# Fitting a nanobody to a polar patch of loops and helix ends

How do you grip a surface that mixes glutamines, charged side chains and exposed backbone with only a little hydrocarbon? Water already suits those polar groups, so a binder has to replace the hydrogen bonds it displaces. That is the problem at this site on the lichenan-specific phosphotransferase enzyme IIB component.

Target: MGKRRIMLACVAGMSTSLLVSKMQKAAQEKNMDIEIFAVPAPEAMEEIKKELVDAVLLGPQVRFMEPDFKQQLEPQGIVVGVIPMLDYGMMNGSKVLEFAVNLLEK

Starting nanobody: QVQLVETGGGLVQPGGSLKLSCAASGSISSFLAMGWYRQAPGKQRELVATMNRDGLTYSEDSVKGRFTISRDNAKNTVYLQMNSLKPEDTAVYYCNARIRYGGPEEYWGQGTQVTVSS

Modelled complex:
Amino acid sequence: MGKRRIMLACVAGMSTSLLVSKMQKAAQEKNMDIEIFAVPAPEAMEEIKKELVDAVLLGPQVRFMEPDFKQQLEPQGIVVGVIPMLDYGMMNGSKVLEFAVNLLEK
Amino acid sequence: QVQLVETGGGLVQPGGSLKLSCAASGSISSFLAMGWYRQAPGKQRELVATMNRDGLTYSEDSVKGRFTISRDNAKNTVYLQMNSLKPEDTAVYYCNARIRYGGPEEYWGQGTQVTVSS
Repeated sequence: MGKRRIMLACVAGMSTSLLVSKMQKAAQEKNMDIEIFAVPAPEAMEEIKKELVDAVLLGPQVRFMEPDFKQQLEPQGIVVGVIPMLDYGMMNGSKVLEFAVNLLEK
Repeated sequence: QVQLVETGGGLVQPGGSLKLSCAASGSISSFLAMGWYRQAPGKQRELVATMNRDGLTYSEDSVKGRFTISRDNAKNTVYLQMNSLKPEDTAVYYCNARIRYGGPEEYWGQGTQVTVSS
């Protein structure tokens, strides 16, 4: 049994690292078996080739990449979504985690 | 464990056609995705075409318009129709399946050789 793997593809920076940490904490509090990590958006496609993921969450600053990501990744069985701007700006790890889980369940 | 078996490879002249088949030991309607990859000598394995459970497809730019992925759920088989073959298409073609058992799992076939040469 493997765990779900969620990649955030965002602009690099401390805000993204903090959001990941808050999402990891929220997952632990809910006893979810989920691996969460971030990569710079330009590197995301190459990183997915190296290691399979279940979901890619795009940061709002790279929303323009969503059509290309969906076109390439959804046929491979990987779900793609854009993190809501409010939840990203507020660093709301619990809401972003909920967003990811909803994508995986549908 | 899922087994994937590719057939249909062979030698063909430029401009010719081949149809590859990949039979799965499980019900492919439940897989997340199936697809075809290829590896030419001295090169990295590259994606050729994939199809997910909903029937969405993606094909690499070098093969768009020439290769078509399809499936037959009743036969648990995915196909790659390869038309207008070029010497650059020479490679071992691998079938791939992505399945979910609590996390992403990936299975590969043994590969089938496609050689395009006059």

All structures and binding effects here are predicted rather than measured. Numbering is sequential along each chain, not an antibody scheme. Each variant mutates the baseline, the best nanobody so far.

## 1. p.Tyr58Asn/p.Arg98Asn/p.Pro104Asn

Problem: In CDR2, Tyr58 rests on target Gln71, Gln72 and Pro75. In CDR3, Arg98 meets target Leu52 and Gln76, and Pro104 meets target Leu52 and Asp54. If all became asparagine, would binding suffer?

Solution: Yes, predicted binding suffers badly. No reliable pose emerges. Small, polar asparagines may remove too much packing, though no single mutation can be blamed.

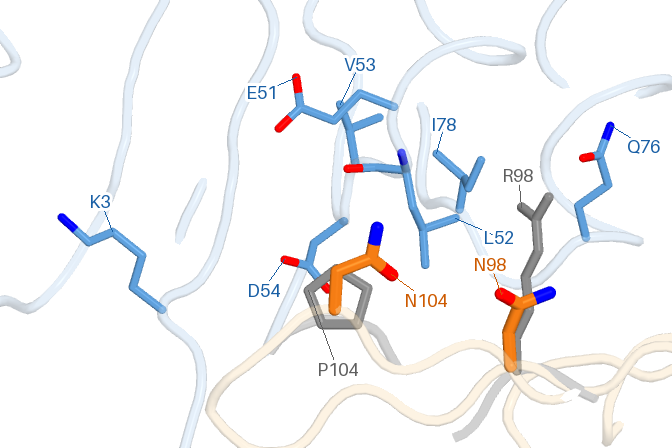
p.Pro104Asn/p.Arg98Asn overlaid on the earlier pose, with old side chains gray, new ones orange and target residues, including Leu52, Asp54 and Gln76, blue. Each close-up shows one of several predicted models, with close polar atoms joined by dashes; the description keeps to bonds found in a majority of the models.

## 2. p.Ala33Val/p.Leu56Ser/p.Pro104Glu

Problem: Ala33 in CDR1 touches target Gln76, Leu56 in CDR2 grazes target Glu74 and Pro75, and Pro104 lies against target Leu52 and Asp54. Does this trio sacrifice binding strength?

Solution: Yes, predicted strength falls sharply, and the complex cannot be modelled convincingly. Repulsion between the new glutamate and target Asp54 is one possibility.

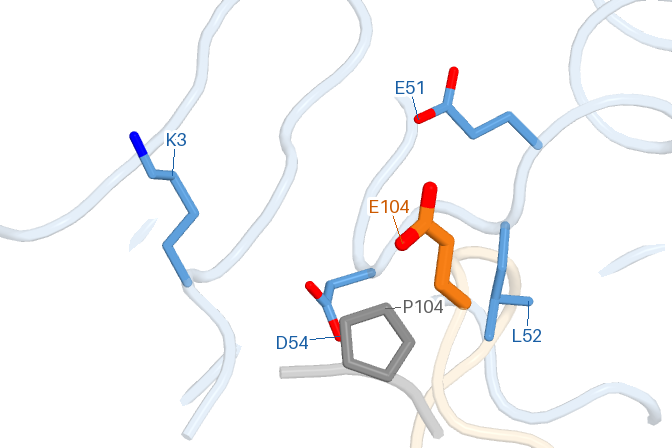
p.Pro104Glu overlaid on the earlier pose, near target Glu51, Leu52 and Asp54.

## 3. p.Arg53Lys/p.Tyr58His/p.Tyr101Arg

Problem: Arg53 in CDR2 has no lasting target partner, Tyr58 covers target Gln71, Gln72 and Pro75, and Tyr101 in CDR3 brushes target Met1 and Gly2. Does this variant hold on as well as before?

Solution: Yes, and even better in the prediction, making it the baseline. His58 keeps target Gln72 and Pro75, while Arg101 reaches target Asp54 and hydrogen-bonds to the target's Leu104 backbone. Binder Arg98 trades contacts with target Gln76 for a salt bridge to Asp54. Better charge matching may explain the joint gain.

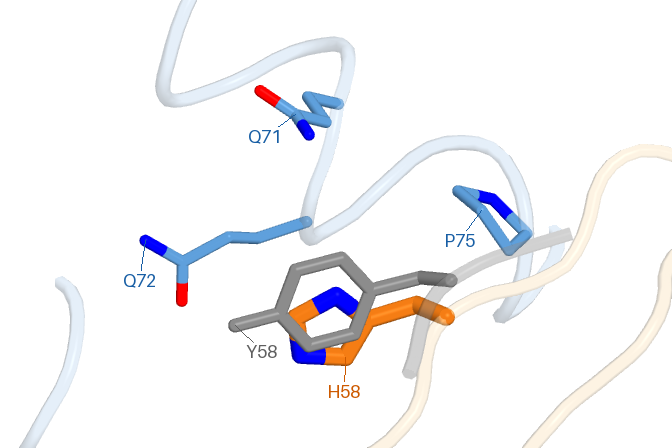
p.Tyr58His beside target Gln71, Gln72 and Pro75.

## 4. p.Pro104Ile

Problem: Binder Pro104 now only skims target Gly2. Quick check on isoleucine: gain, loss, or wash?

Solution: A predicted gain, carried into the baseline. Ile104 nestles against target Leu52 and Asp54, and its backbone hydrogen-bonds to that aspartate. Binder Arg100 takes over the salt bridge, and binder Thr50 bonds to the target's Pro75 backbone. A nonpolar residue with the backbone NH that proline lacks probably suits this spot.

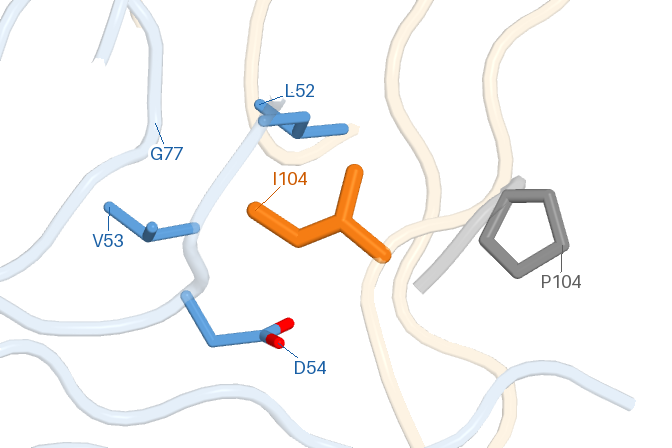
p.Pro104Ile near target Leu52 and Asp54, with the old binder overlaid on the new pose.

## 5. p.Thr50Asn

Problem: Thr50 in CDR2 bonds to the target's Pro75 backbone and touches its Gln76. If it became asparagine, would binding suffer?

Solution: Yes, modelled binding suffers. Asn50 touches both residues but loses the hydrogen bond, and framework Leu47 leaves target Gln76. The longer amide probably cannot reproduce the geometry of threonine's hydroxyl.

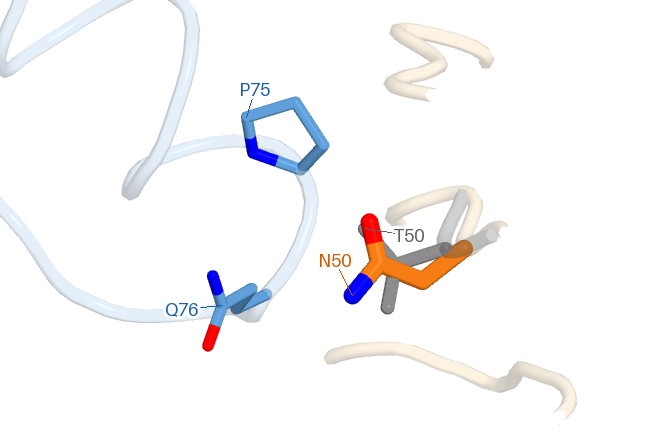
p.Thr50Asn beside target Pro75 and Gln76.

## 6. p.His58Leu

Problem: His58 leans on target Gln72 and Pro75. Does leucine sacrifice strength?

Solution: No, predicted strength is roughly preserved, and the baseline stays. Leu58 keeps both partners and adds target Gln76, which binder Leu47 releases. Packing here apparently needs no aromatic ring.

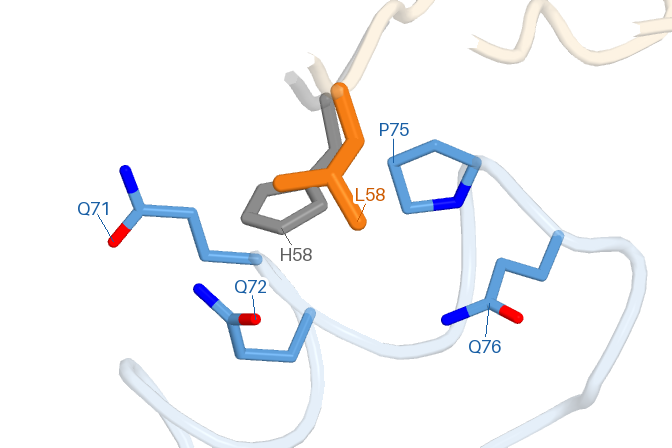
p.His58Leu beside target Gln72, Pro75 and Gln76.

## 7. p.Arg100Tyr

Problem: Arg100 in CDR3 forms a salt bridge with target Asp54 and bonds to the target's Leu104 backbone. Does a tyrosine variant hold on as well?

Solution: No, it is predicted to hold far less well. Tyr100 still touches target Leu104 and hydrogen-bonds to target Arg4, but the salt bridge disappears, as does binder Gly103's bond to target Gly2. A neutral ring seems a poor substitute for the charge pair.

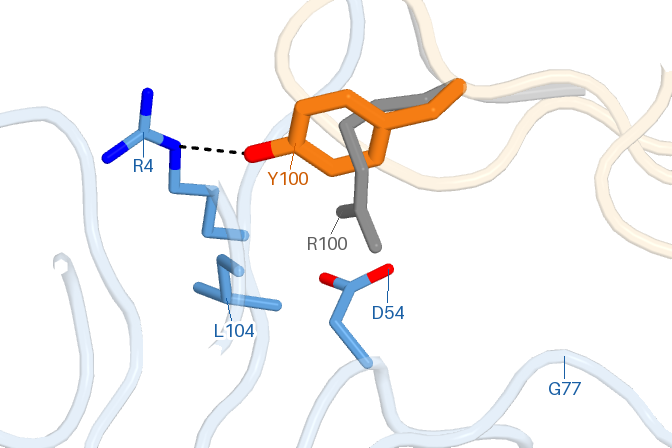
p.Arg100Tyr among target Arg4, Asp54 and Leu104.

## 8. p.Leu32Met/p.Gly103Asn/p.Glu105Arg

Problem: Leu32 in CDR1 grazes target Gly77. In CDR3, Gly103 pairs backbone to backbone with target Gly2, and Glu105 brushes target Met1 and Gly2. Taken together: gain, loss, or wash?

Solution: A large computed loss. Met32 and Arg105 stay peripheral, and Asn103 bonds to the target's Gly2 backbone. However, binder Arg101 loses its own backbone bond there, and Ile104 leaves target Leu52. Replacing glycine may distort the loop, though its effect is not isolated.

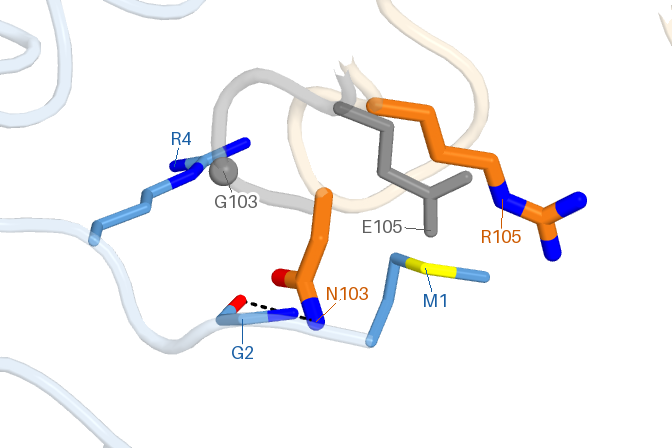
p.Gly103Asn/p.Glu105Arg near target Met1, Gly2 and Arg4, with the old binder overlaid on the new pose.

## 9. p.Gly102Ser

Problem: Gly102 in CDR3 lightly contacts target Met1, Gly2 and Arg4. With serine there, would binding suffer?

Solution: Yes, it is expected to. Ser102 adds hydrogen bonds to target Gly2 and Arg4, but binder Thr50 and Arg101 lose theirs to the target backbone. The new bonds apparently fail to repay the old.

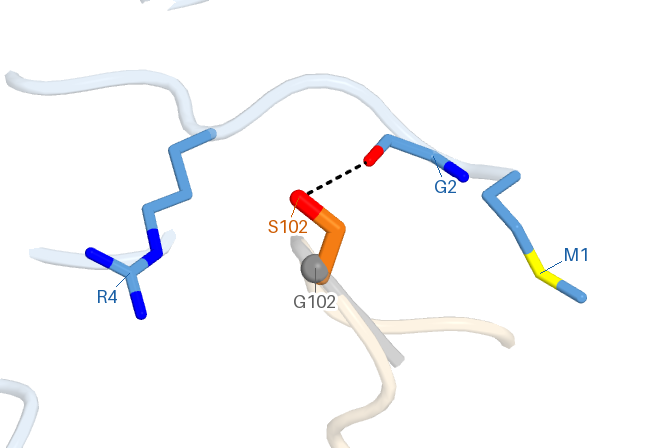
p.Gly102Ser beside target Met1, Gly2 and Arg4.

## 10. p.Ile104His

Problem: Ile104 sits against target Leu52 and Asp54, with a backbone bond to the latter. Does histidine sacrifice strength?

Solution: Yes, predicted strength drops. His104 finds no stable contact, and binder Arg100 loses its salt bridge, although Arg101 gains other contacts. The polar ring probably fits poorly and shifts the loop.

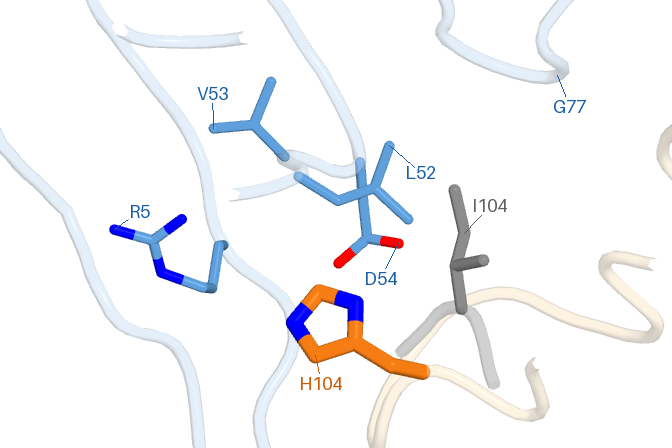
p.Ile104His near target Leu52 and Asp54.

## 11. p.Arg101Tyr

Problem: Arg101 pairs its backbone with that of target Gly2. With the original tyrosine restored, does the nanobody hold on as well?

Solution: No, it holds less well in the model. The pairing survives, but binder Thr50 loses its bond to target Pro75, and Leu47 parts from target Gln76. The local contacts do not explain the preference for arginine.

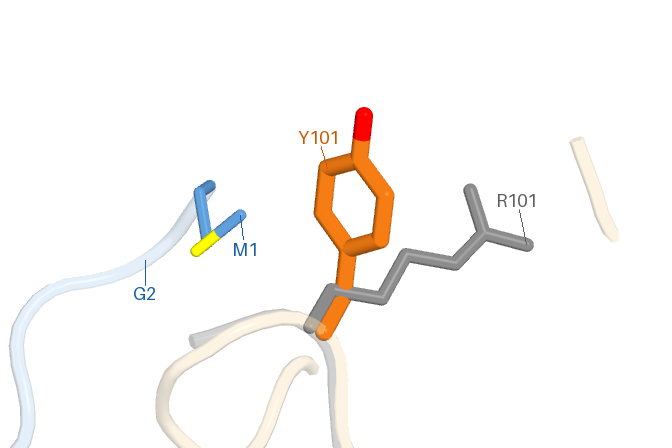
p.Arg101Tyr beside target Met1 and Gly2.

## 12. p.Gly103Tyr

Problem: Gly103 holds target Gly2 through backbone alone. Quick check on tyrosine: gain, loss, or wash?

Solution: A predicted loss. Tyr103 spreads over target Gly2, Lys3 and Arg4, but binder positions 101 and 103 both lose their backbone pairing. Added surface seems not to compensate.

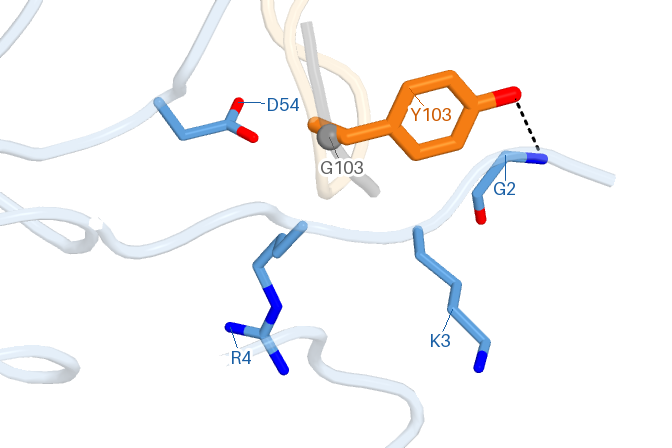
p.Gly103Tyr beside target Gly2, Lys3 and Arg4.

## 13. p.Thr50His/p.His58Leu/p.Gly103Arg

Problem: Thr50 and Gly103 bond to the target backbone at Pro75 and Gly2 respectively, while His58 touches target Gln72 and Pro75. If all three changed, would binding suffer?

Solution: Yes, computed binding suffers severely. Arg103 forms a salt bridge with target Glu51 but approaches the target's like-charged Arg5, and both original bonds vanish. Leu58 is tolerated alone, so suspicion falls on His50 and Arg103.

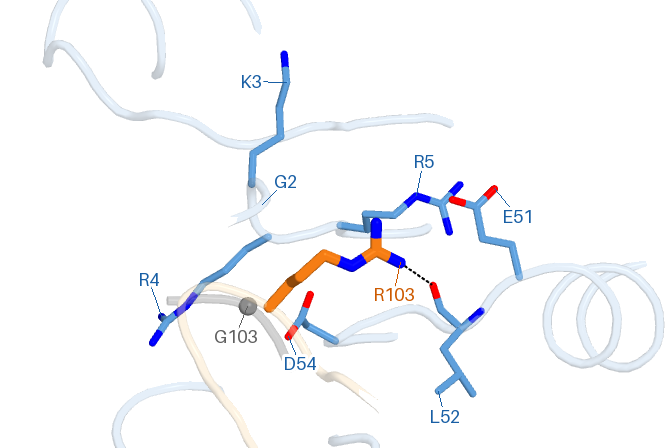
p.Gly103Arg among target Gly2, Arg5, Glu51 and Leu52.

## 14. p.His58Tyr/p.Ile99Val/p.Ile104Ala

Problem: His58 meets target Gln72 and Pro75, Ile99 in CDR3 has no consistent target contact, and Ile104 meets target Leu52 and Asp54. Does this combination sacrifice strength?

Solution: No, predicted strength is about the same, and the baseline stands. Tyr58 regains target Gln71, while Ala104 retains target Leu52 and the backbone bond to Asp54. That bond may matter more than bulk, though the mutations could offset one another.

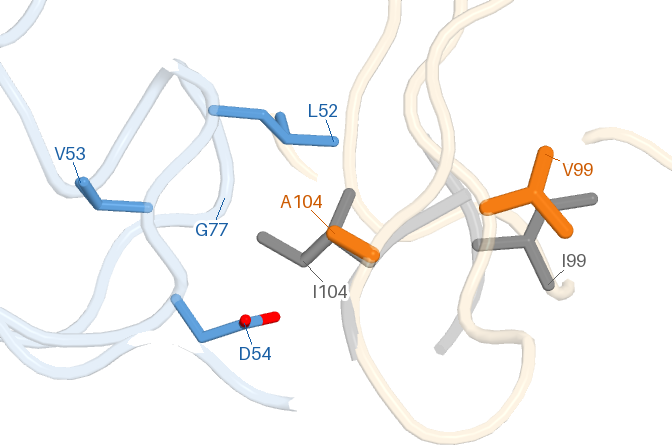
p.Ile104Ala/p.Ile99Val with target Leu52, Asp54 and Gly77.

## 15. p.Gly103Leu

Problem: Gly103 lies backbone to backbone with target Gly2. Does a leucine variant hold on as well?

Solution: No, its predicted hold is far weaker. Leu103 touches target Gly2 and Lys3, but binder positions 101, 103 and 104 lose their backbone bonds, and binder Glu106 leaves target Leu52. Glycine probably permits a close approach that larger residues obstruct.

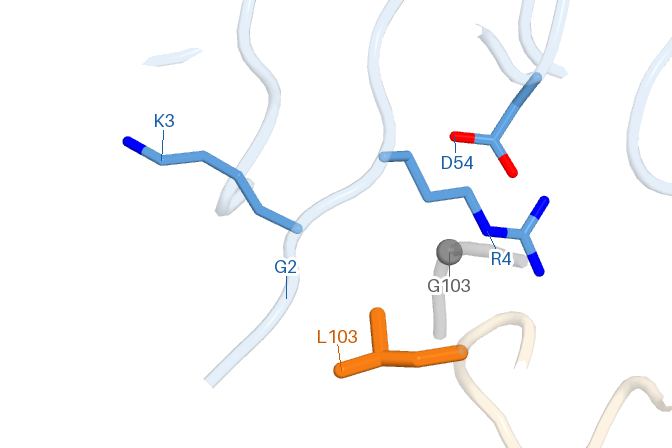
p.Gly103Leu near target Gly2, Lys3 and Asp54.

## 16. p.His58Leu/p.Arg98Trp/p.Gly102Ser

Problem: His58 rests on target Gln72 and Pro75, Arg98 touches target Leu52 and bonds to the target's Gln76 backbone, and Gly102 skims the target's N-terminus. Gain, loss, or wash?

Solution: A large predicted loss, with no trustworthy pose to inspect. Ser102 is already unfavorable alone, and bulky tryptophan may add to the damage.

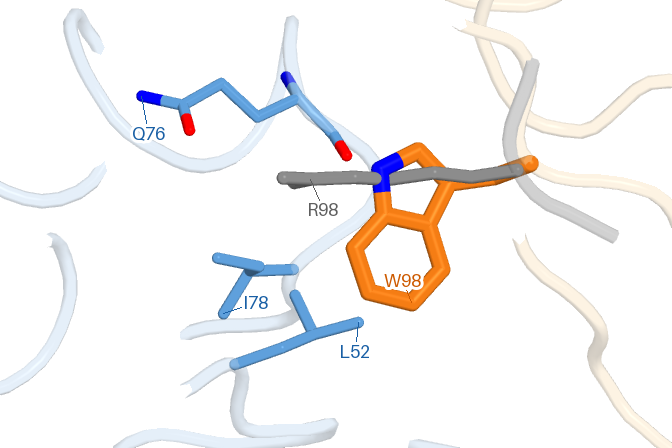
p.Arg98Trp overlaid on the earlier pose, near target Leu52, Gln76 and Ile78.

## What this target wants

The best design is variant 4, carrying p.Arg53Lys/p.Tyr58His/p.Tyr101Arg/p.Pro104Ile. Its interface is modelled with confidence, and it is predicted to bind far better than the start.

Final sequence: QVQLVETGGGLVQPGGSLKLSCAASGSISSFLAMGWYRQAPGKQRELVATMNKDGLTHSEDSVKGRFTISRDNAKNTVYLQMNSLKPEDTAVYYCNARIRRGGIEEYWGQGTQVTVSS

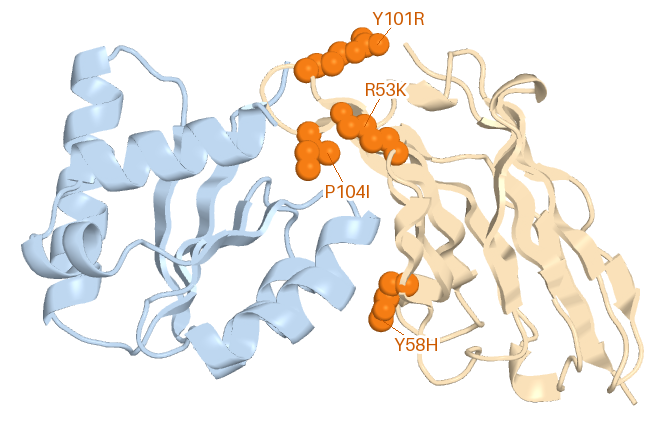
The final complex, with the target pale blue, the binder pale orange and the side chains changed from the start as orange spheres.

Around target Asp54 and Leu52, the predictions favor a salt-bridging arginine at binder position 100 and a nonpolar residue with a free backbone NH at 104. Along the target's N-terminus, they favor binder Arg101, Gly102 and Gly103, a stretch that pairs with the backbone of target Gly2.

Around target Pro75 and Gln76, they favor threonine's small hydroxyl at binder position 50 and accept histidine, leucine or probably tyrosine at 58. Binder Ala33, Leu47, Asn52 and Arg98 also contact this patch, but none is tested alone.

The predictions argue against removing the binder's charge at 100, putting histidine at 104, or adding side chains at 102 and 103. Here, extra contacts seem a poor trade for existing backbone hydrogen bonds.